A phenylalanine in a loop, flanked by two histidines, is the most distinctive residue of this site on a CHY-type domain-containing protein from Bacilli. Nearby helices add a mix of nonpolar and polar groups. The binder is a helical minibinder of 74 residues.

Target sequence: MKISEFDIQGAIDQATRCQHYHTGKDIIAIRFYCCNRYFPCHLCHEAYGCGKGEVWPREKFNEKAILCGSCKEELTINQYINSDNTCPNCQASFNSGCSLHYHLYFEHFHPSCPFGDDG

Starting binder sequence: SNMSRRELMNGLRYYVAEFRRALRRLGGRDPDKTRVARDLILESQYFLANPHKFSREEMKVLYNIAKKMLAVMQ

Every structure and every effect on binding described here comes from computation, not measurement. Each variant is built on and compared with the reference, the best design so far, beginning with the starting binder.

## Variant 1: M69S

Met69, in binder helix 3, rests against target Ser99 and Leu100. In which direction does M69S push binding?

Result: Upward, by prediction, and this variant becomes the reference. Ser69 only grazes target Ser99, while binder Lys33 now meets target Leu100. Removing the long methionine may let neighboring parts of the binder settle closer.

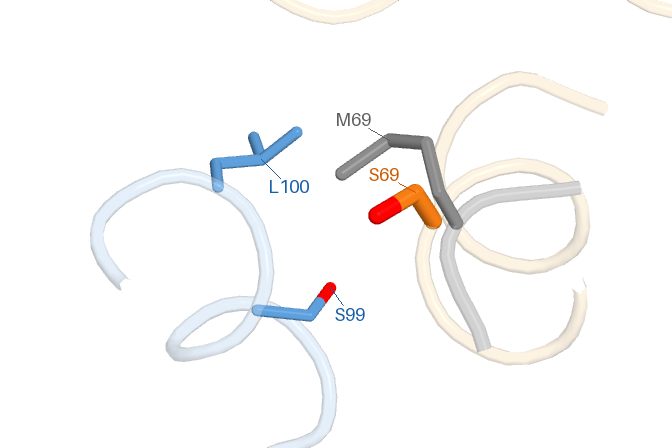
M69S beside target Ser99 and Leu100, with the old side chain gray, the new one orange and target residues blue. The close-ups each come from a single predicted structure, whose polar contacts are dashed; the text goes by what most predictions agree on, which may be fewer bonds.

## Variant 2: K68Y

Lys68, in binder helix 3, hydrogen-bonds to target Tyr102 and the backbone of Tyr80, Ile81 and Ser83, and touches Asn85. True or false: the K68Y variant binds less tightly than the reference.

Result: True, it is predicted to bind less tightly, so Lys68 stays. Tyr68 bonds to the target backbone at Ile81 and Asp84 but gives up the other hydrogen bonds. A hydroxyl probably cannot match a charged amine among backbone carbonyls.

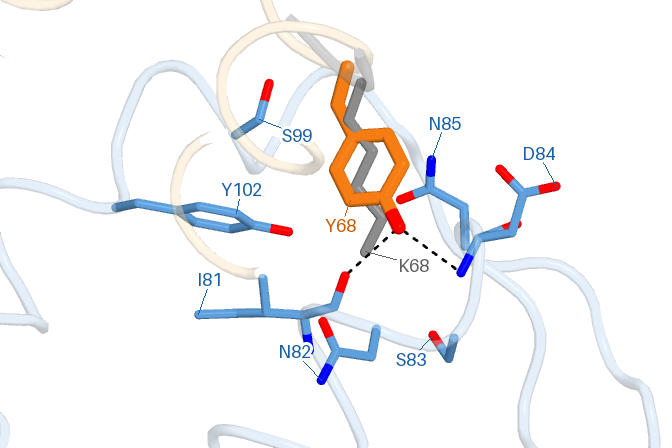
K68Y with target Ile81, Ser83, Asp84, Asn85 and Tyr102.

## Variant 3: S69A

Binder Ser69 only brushes target Ser99. Does the S69A variant outperform the reference at binding?

Result: No, they are predicted to perform alike, and Ser69 remains. Alanine makes the same faint contact, suggesting that small size matters more here than the hydroxyl.

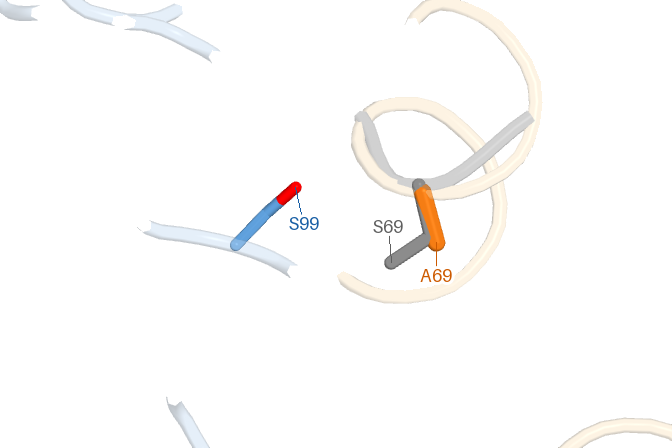
S69A next to target Ser99.

## Variant 4: I65V

Ile65, in binder helix 3, lies against target Ile81 and Tyr102. Is I65V an upgrade for binding?

Result: No, it is a predicted downgrade, so Ile65 stays. Valine keeps the contact with target Tyr102 but no longer reaches Ile81. Being a carbon shorter, it probably leaves a gap in the nonpolar packing.

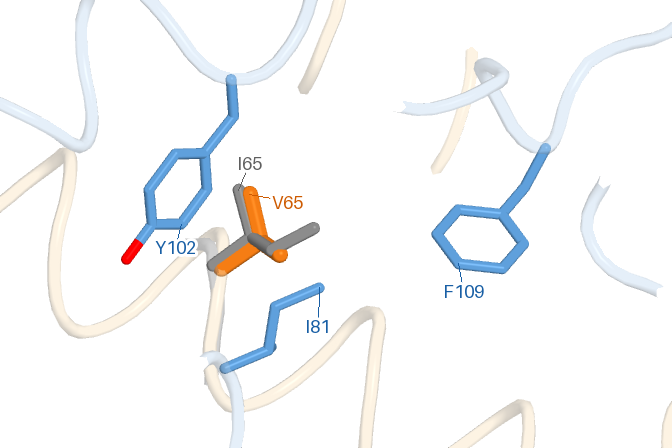
I65V among target Ile81, Tyr102 and Phe109.

## Variant 5: R35S+I65K

Arg35, in binder helix 2, touches and hydrogen-bonds to target His103, while binder Ile65 spans target Ile81 and Tyr102. Does R35S+I65K do anything to binding at all?

Result: Yes, it greatly weakens predicted binding, and neither replacement is kept. The binder cannot be placed reliably, so its new contacts are unknown. Burying a charge or losing the arginine's bond could each hurt, but their effects cannot be separated here.

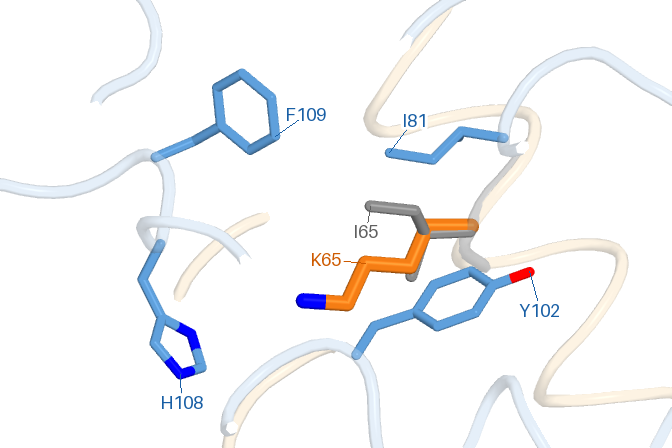
I65K, laid onto the reference pose, with target Ile81, Tyr102, His108 and Phe109.

## Variant 6: R35I

Binder Arg35 extends its long, polar side chain to target His103. In which direction does R35I push binding?

Result: Downward, in the model, so Arg35 stays. Ile35 finds no lasting target contact, and the salt bridge from binder Glu58 to target Arg58 also disappears. Isoleucine likely sacrifices reach and hydrogen bonding with nothing in return.

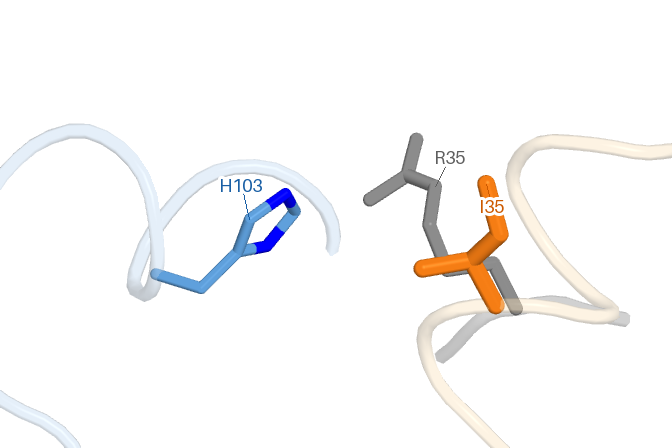
R35I near target His103.

## Variant 7: D32E

Asp32, in binder helix 2, has no consistent contact with the target. True or false: the D32E variant binds less tightly than the reference.

Result: False; it is predicted to bind more tightly and becomes the reference. Glu32 leans on target Leu100 and hydrogen-bonds to His101. Binder Leu42 also meets target Cys113, while binder Arg35 lets go of target His103. The extra methylene seems to bring the acid within reach of a partner, outweighing that loss.

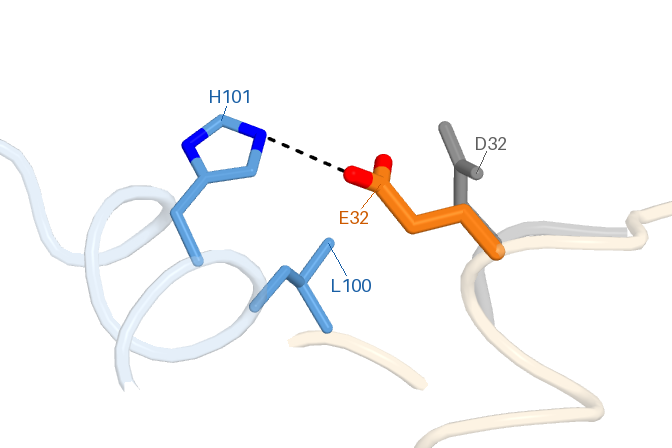
D32E with target Leu100 and His101.

## Variant 8: F47Y+K68I

Phe47, in binder helix 2, sits against target Phe109, and binder Lys68 bonds to the target backbone and Tyr102. Does the F47Y+K68I variant outperform the reference?

Result: No, it underperforms in predicted binding and is set aside. The binder shifts, with Tyr47 bonding to target Arg58 and touching His110, and Ile68 only skimming the target. Losing the lysine's hydrogen bonds is a plausible cause, as with K68Y, though either replacement could contribute.

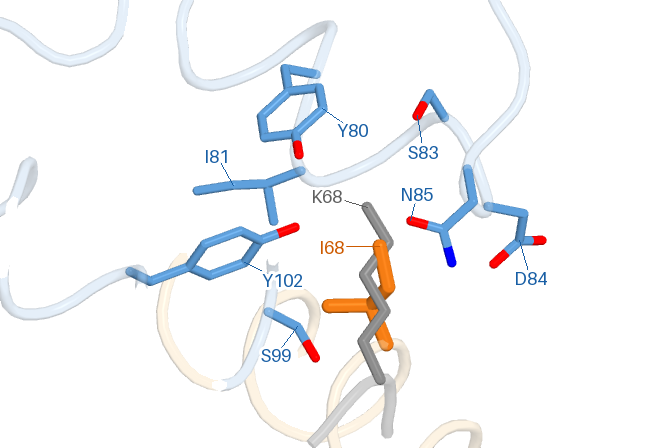
K68I among target Tyr80, Ile81, Ser83 and Tyr102.

## Variant 9: N64L

Asn64, in binder helix 3, contacts target Ile81 and Asn82 and hydrogen-bonds to the latter. Is N64L an upgrade over the reference?

Result: No, it is a large downgrade in computed binding, so Asn64 stays. Leucine touches the same residues without the hydrogen bond, and binder Val61 loses target Ile81 and Phe109. Similar size apparently cannot substitute for a well-placed amide.

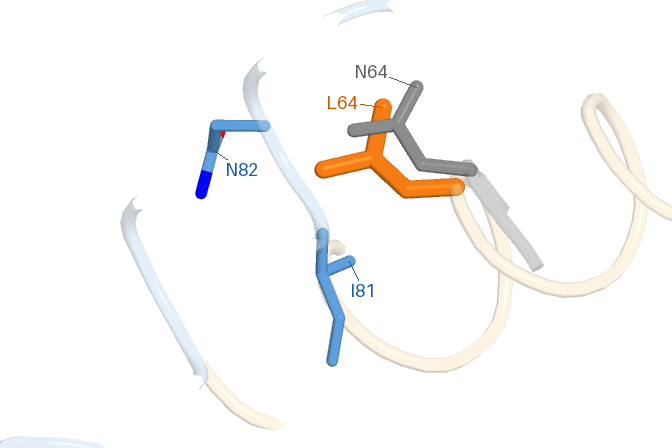
N64L beside target Ile81 and Asn82.

## Variant 10: F47V

Binder Phe47 meets another aromatic residue, target Phe109. Does F47V do anything to binding?

Result: Yes, it greatly strengthens predicted binding, giving a new reference. Val47 still touches target Phe109, now joined by binder Glu43 and Phe54. Binder Lys60 reaches target Asn82, while binder Leu42 leaves target Cys113. The smaller side chain may allow the binder to close more snugly around the target's ring.

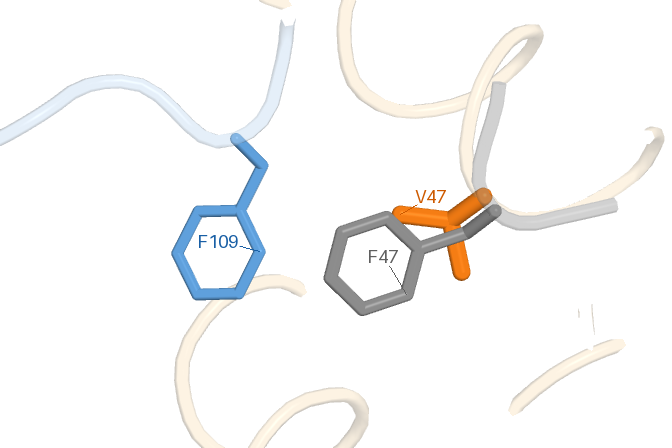
F47V next to target Phe109.

## Variant 11: L62W

Leu62, in binder helix 3, also borders target Phe109. In which direction does L62W push binding?

Result: Sharply downward, by prediction, and Leu62 is retained. Trp62 contacts target His108 and Phe109, but binder Tyr46 trades target His110 and Pro111 for Phe109. The bulky indole probably disturbs the seating of this target loop.

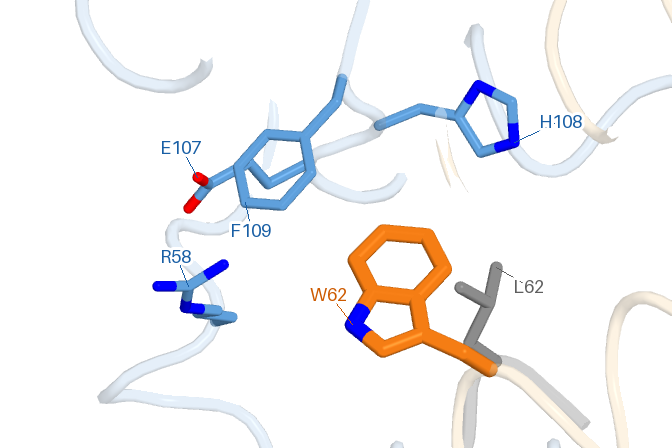
L62W with target Arg58, Glu107, His108 and Phe109.

## Variant 12: V47Y+L62V

Binder Val47 and Leu62 both press against target Phe109. True or false: the V47Y+L62V variant binds less tightly than the reference.

Result: True, modelled binding is weaker, and the reference stands. Tyr47 lies against target His110, Val62 scarcely reaches target Arg58, and binder Glu43 loses its bond to the target backbone. Neither new side chain holds target Phe109, which likely explains the decline, though their separate shares are unknown.

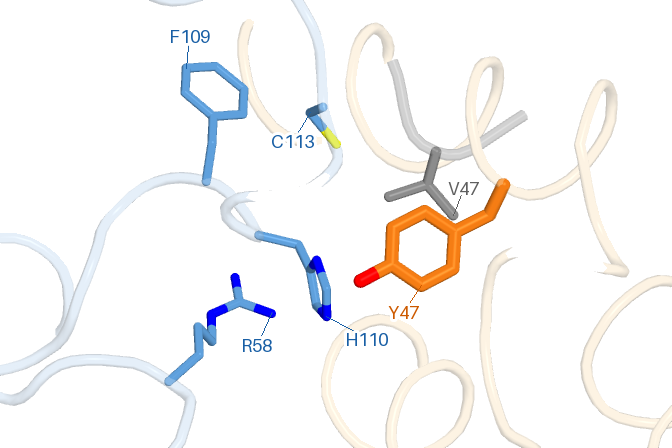
V47Y among target Arg58, Phe109, His110 and Cys113.

## Variant 13: N64H

Binder Asn64 touches target Ile81 and shares a hydrogen bond with target Asn82. Does the N64H variant outperform the reference?

Result: No, it is predicted to underperform, so Asn64 remains. Histidine touches both residues but lacks the bond, although binder Lys67 gains a salt bridge to target Asp84. Taken with N64L, this suggests that the amide's geometry matters as well as its polarity.

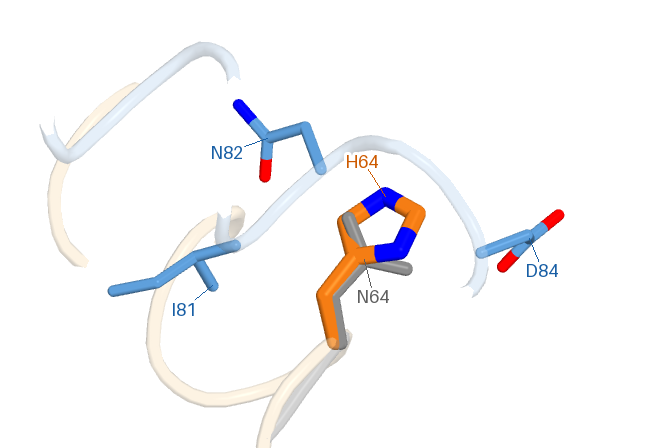
N64H near target Ile81, Asn82 and Asp84.

## Variant 14: I65Y

Binder Ile65 offers a branched, nonpolar surface to target Ile81 and Tyr102. Is I65Y an upgrade for binding?

Result: No, it is a steep predicted downgrade, and Ile65 is kept. No dependable arrangement of the complex emerges, so contacts cannot explain the result. Tyrosine may be too large for a space that valine underfills.

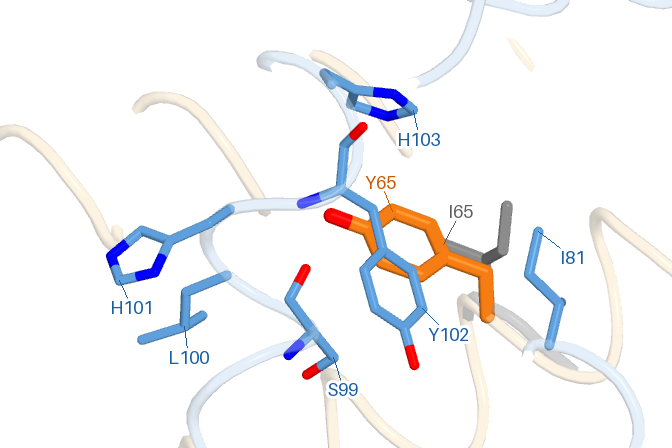
I65Y, laid onto the reference pose, with target Ile81, Ser99, Leu100 and Tyr102.

## Variant 15: Y46T

Tyr46, in binder helix 2, covers target His110 and Pro111. Does Y46T affect binding at all?

Result: Yes, it weakens computed binding, so Tyr46 stays. Threonine retains target His110 but loses Pro111. A new contact between binder Glu58 and target Phe109 apparently does not make up for the ring's broad surface.

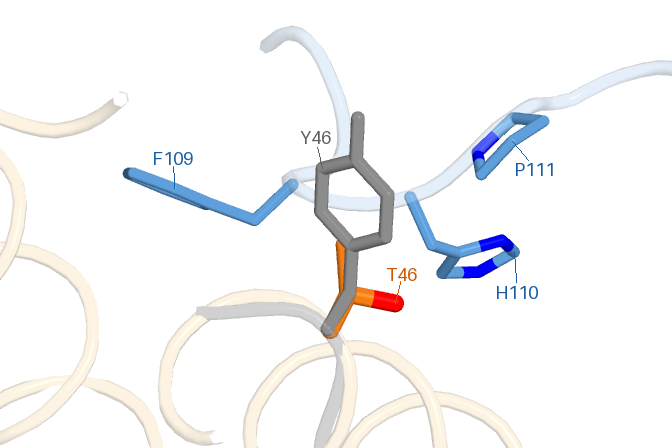
Y46T beside target Phe109, His110 and Pro111.

## Variant 16: V72A

Val72, in binder helix 3, nestles against target Ser96, Gly97 and Leu100. In which direction does V72A push binding?

Result: Far downward, in the prediction, and Val72 is retained. The modelled placement is too uncertain to supply contacts. Alanine may simply be too small to anchor this end of the helix.

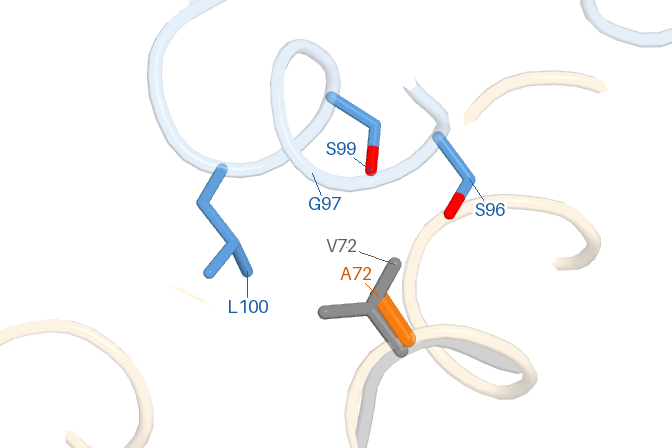
V72A, laid onto the reference pose, with target Ser96, Gly97, Ser99 and Leu100.

## Variant 17: E43D+K67R

Glu43, in binder helix 2, touches target His108 and Phe109 and bonds to the latter's backbone. Lys67, in binder helix 3, has no stable target partner in the reference. True or false: the E43D+K67R variant binds less tightly.

Result: False; it is predicted to bind more tightly, and both replacements are kept. Asp43 preserves those contacts and adds a bond to the backbone of target His110, while Arg67 forms a salt bridge with target Asp84. The shorter acid may fit the loop better, and arginine may pair more steadily with the carboxylate, but neither is tested alone.

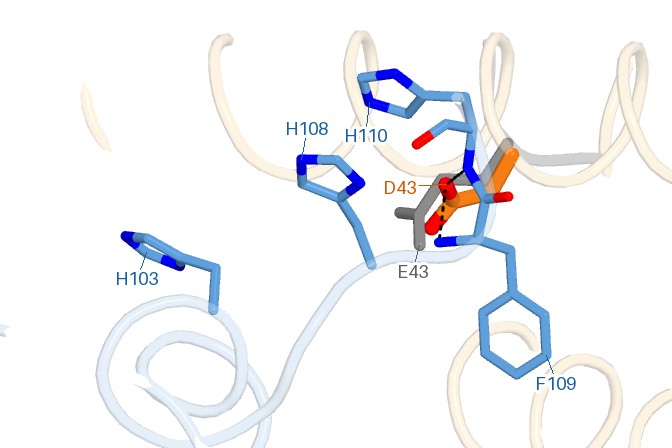
E43D with target His103, His108, Phe109 and His110.

## What the target wants

The best design overall carries D32E+E43D+F47V+K67R+M69S and is predicted to bind far better than the start, with a confidently modelled interface.

Final binder sequence: SNMSRRELMNGLRYYVAEFRRALRRLGGRDPEKTRVARDLILDSQYVLANPHKFSREEMKVLYNIARKSLAVMQ

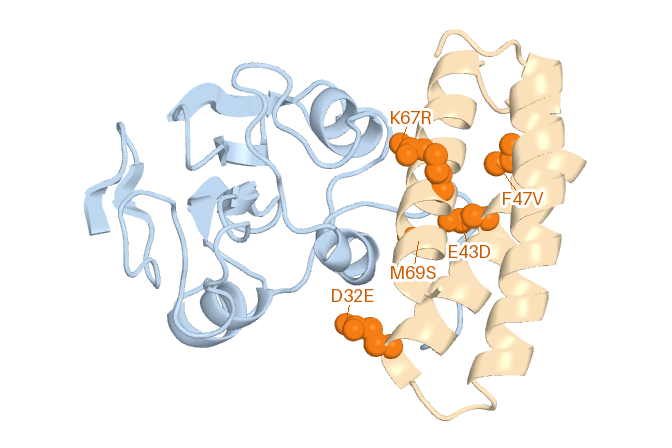
The whole final complex, with the target pale blue, the binder pale orange and side chains that differ from the start as orange spheres.

The predictions favor surrounding target Phe109 with compact nonpolar side chains, binder Val47, Val61 and Leu62, helped by Phe54 from a binder loop. Along the same stretch of target, they favor binder Tyr46 over target His110 and Pro111, and a backbone-bonding acid at binder position 43. Aspartate there does well together with binder Arg67, which faces target Asp84.

Elsewhere in binder helix 3, the preferred residues are Asn64 for its bond to target Asn82, Ile65 to span target Ile81 and Tyr102, Lys68 to bond to the target backbone, and Val72 against target Ser96, Gly97 and Leu100. Binder position 69 does best small, as serine or alanine, and position 32 benefits from glutamate's reach to target His101.

In the binder, the predictions disfavor aromatic bulk at 47, 62 or 65, smaller side chains at 46, 65 or 72, isoleucine at 35, and replacements that give up the hydrogen bonds of Asn64 or Lys68.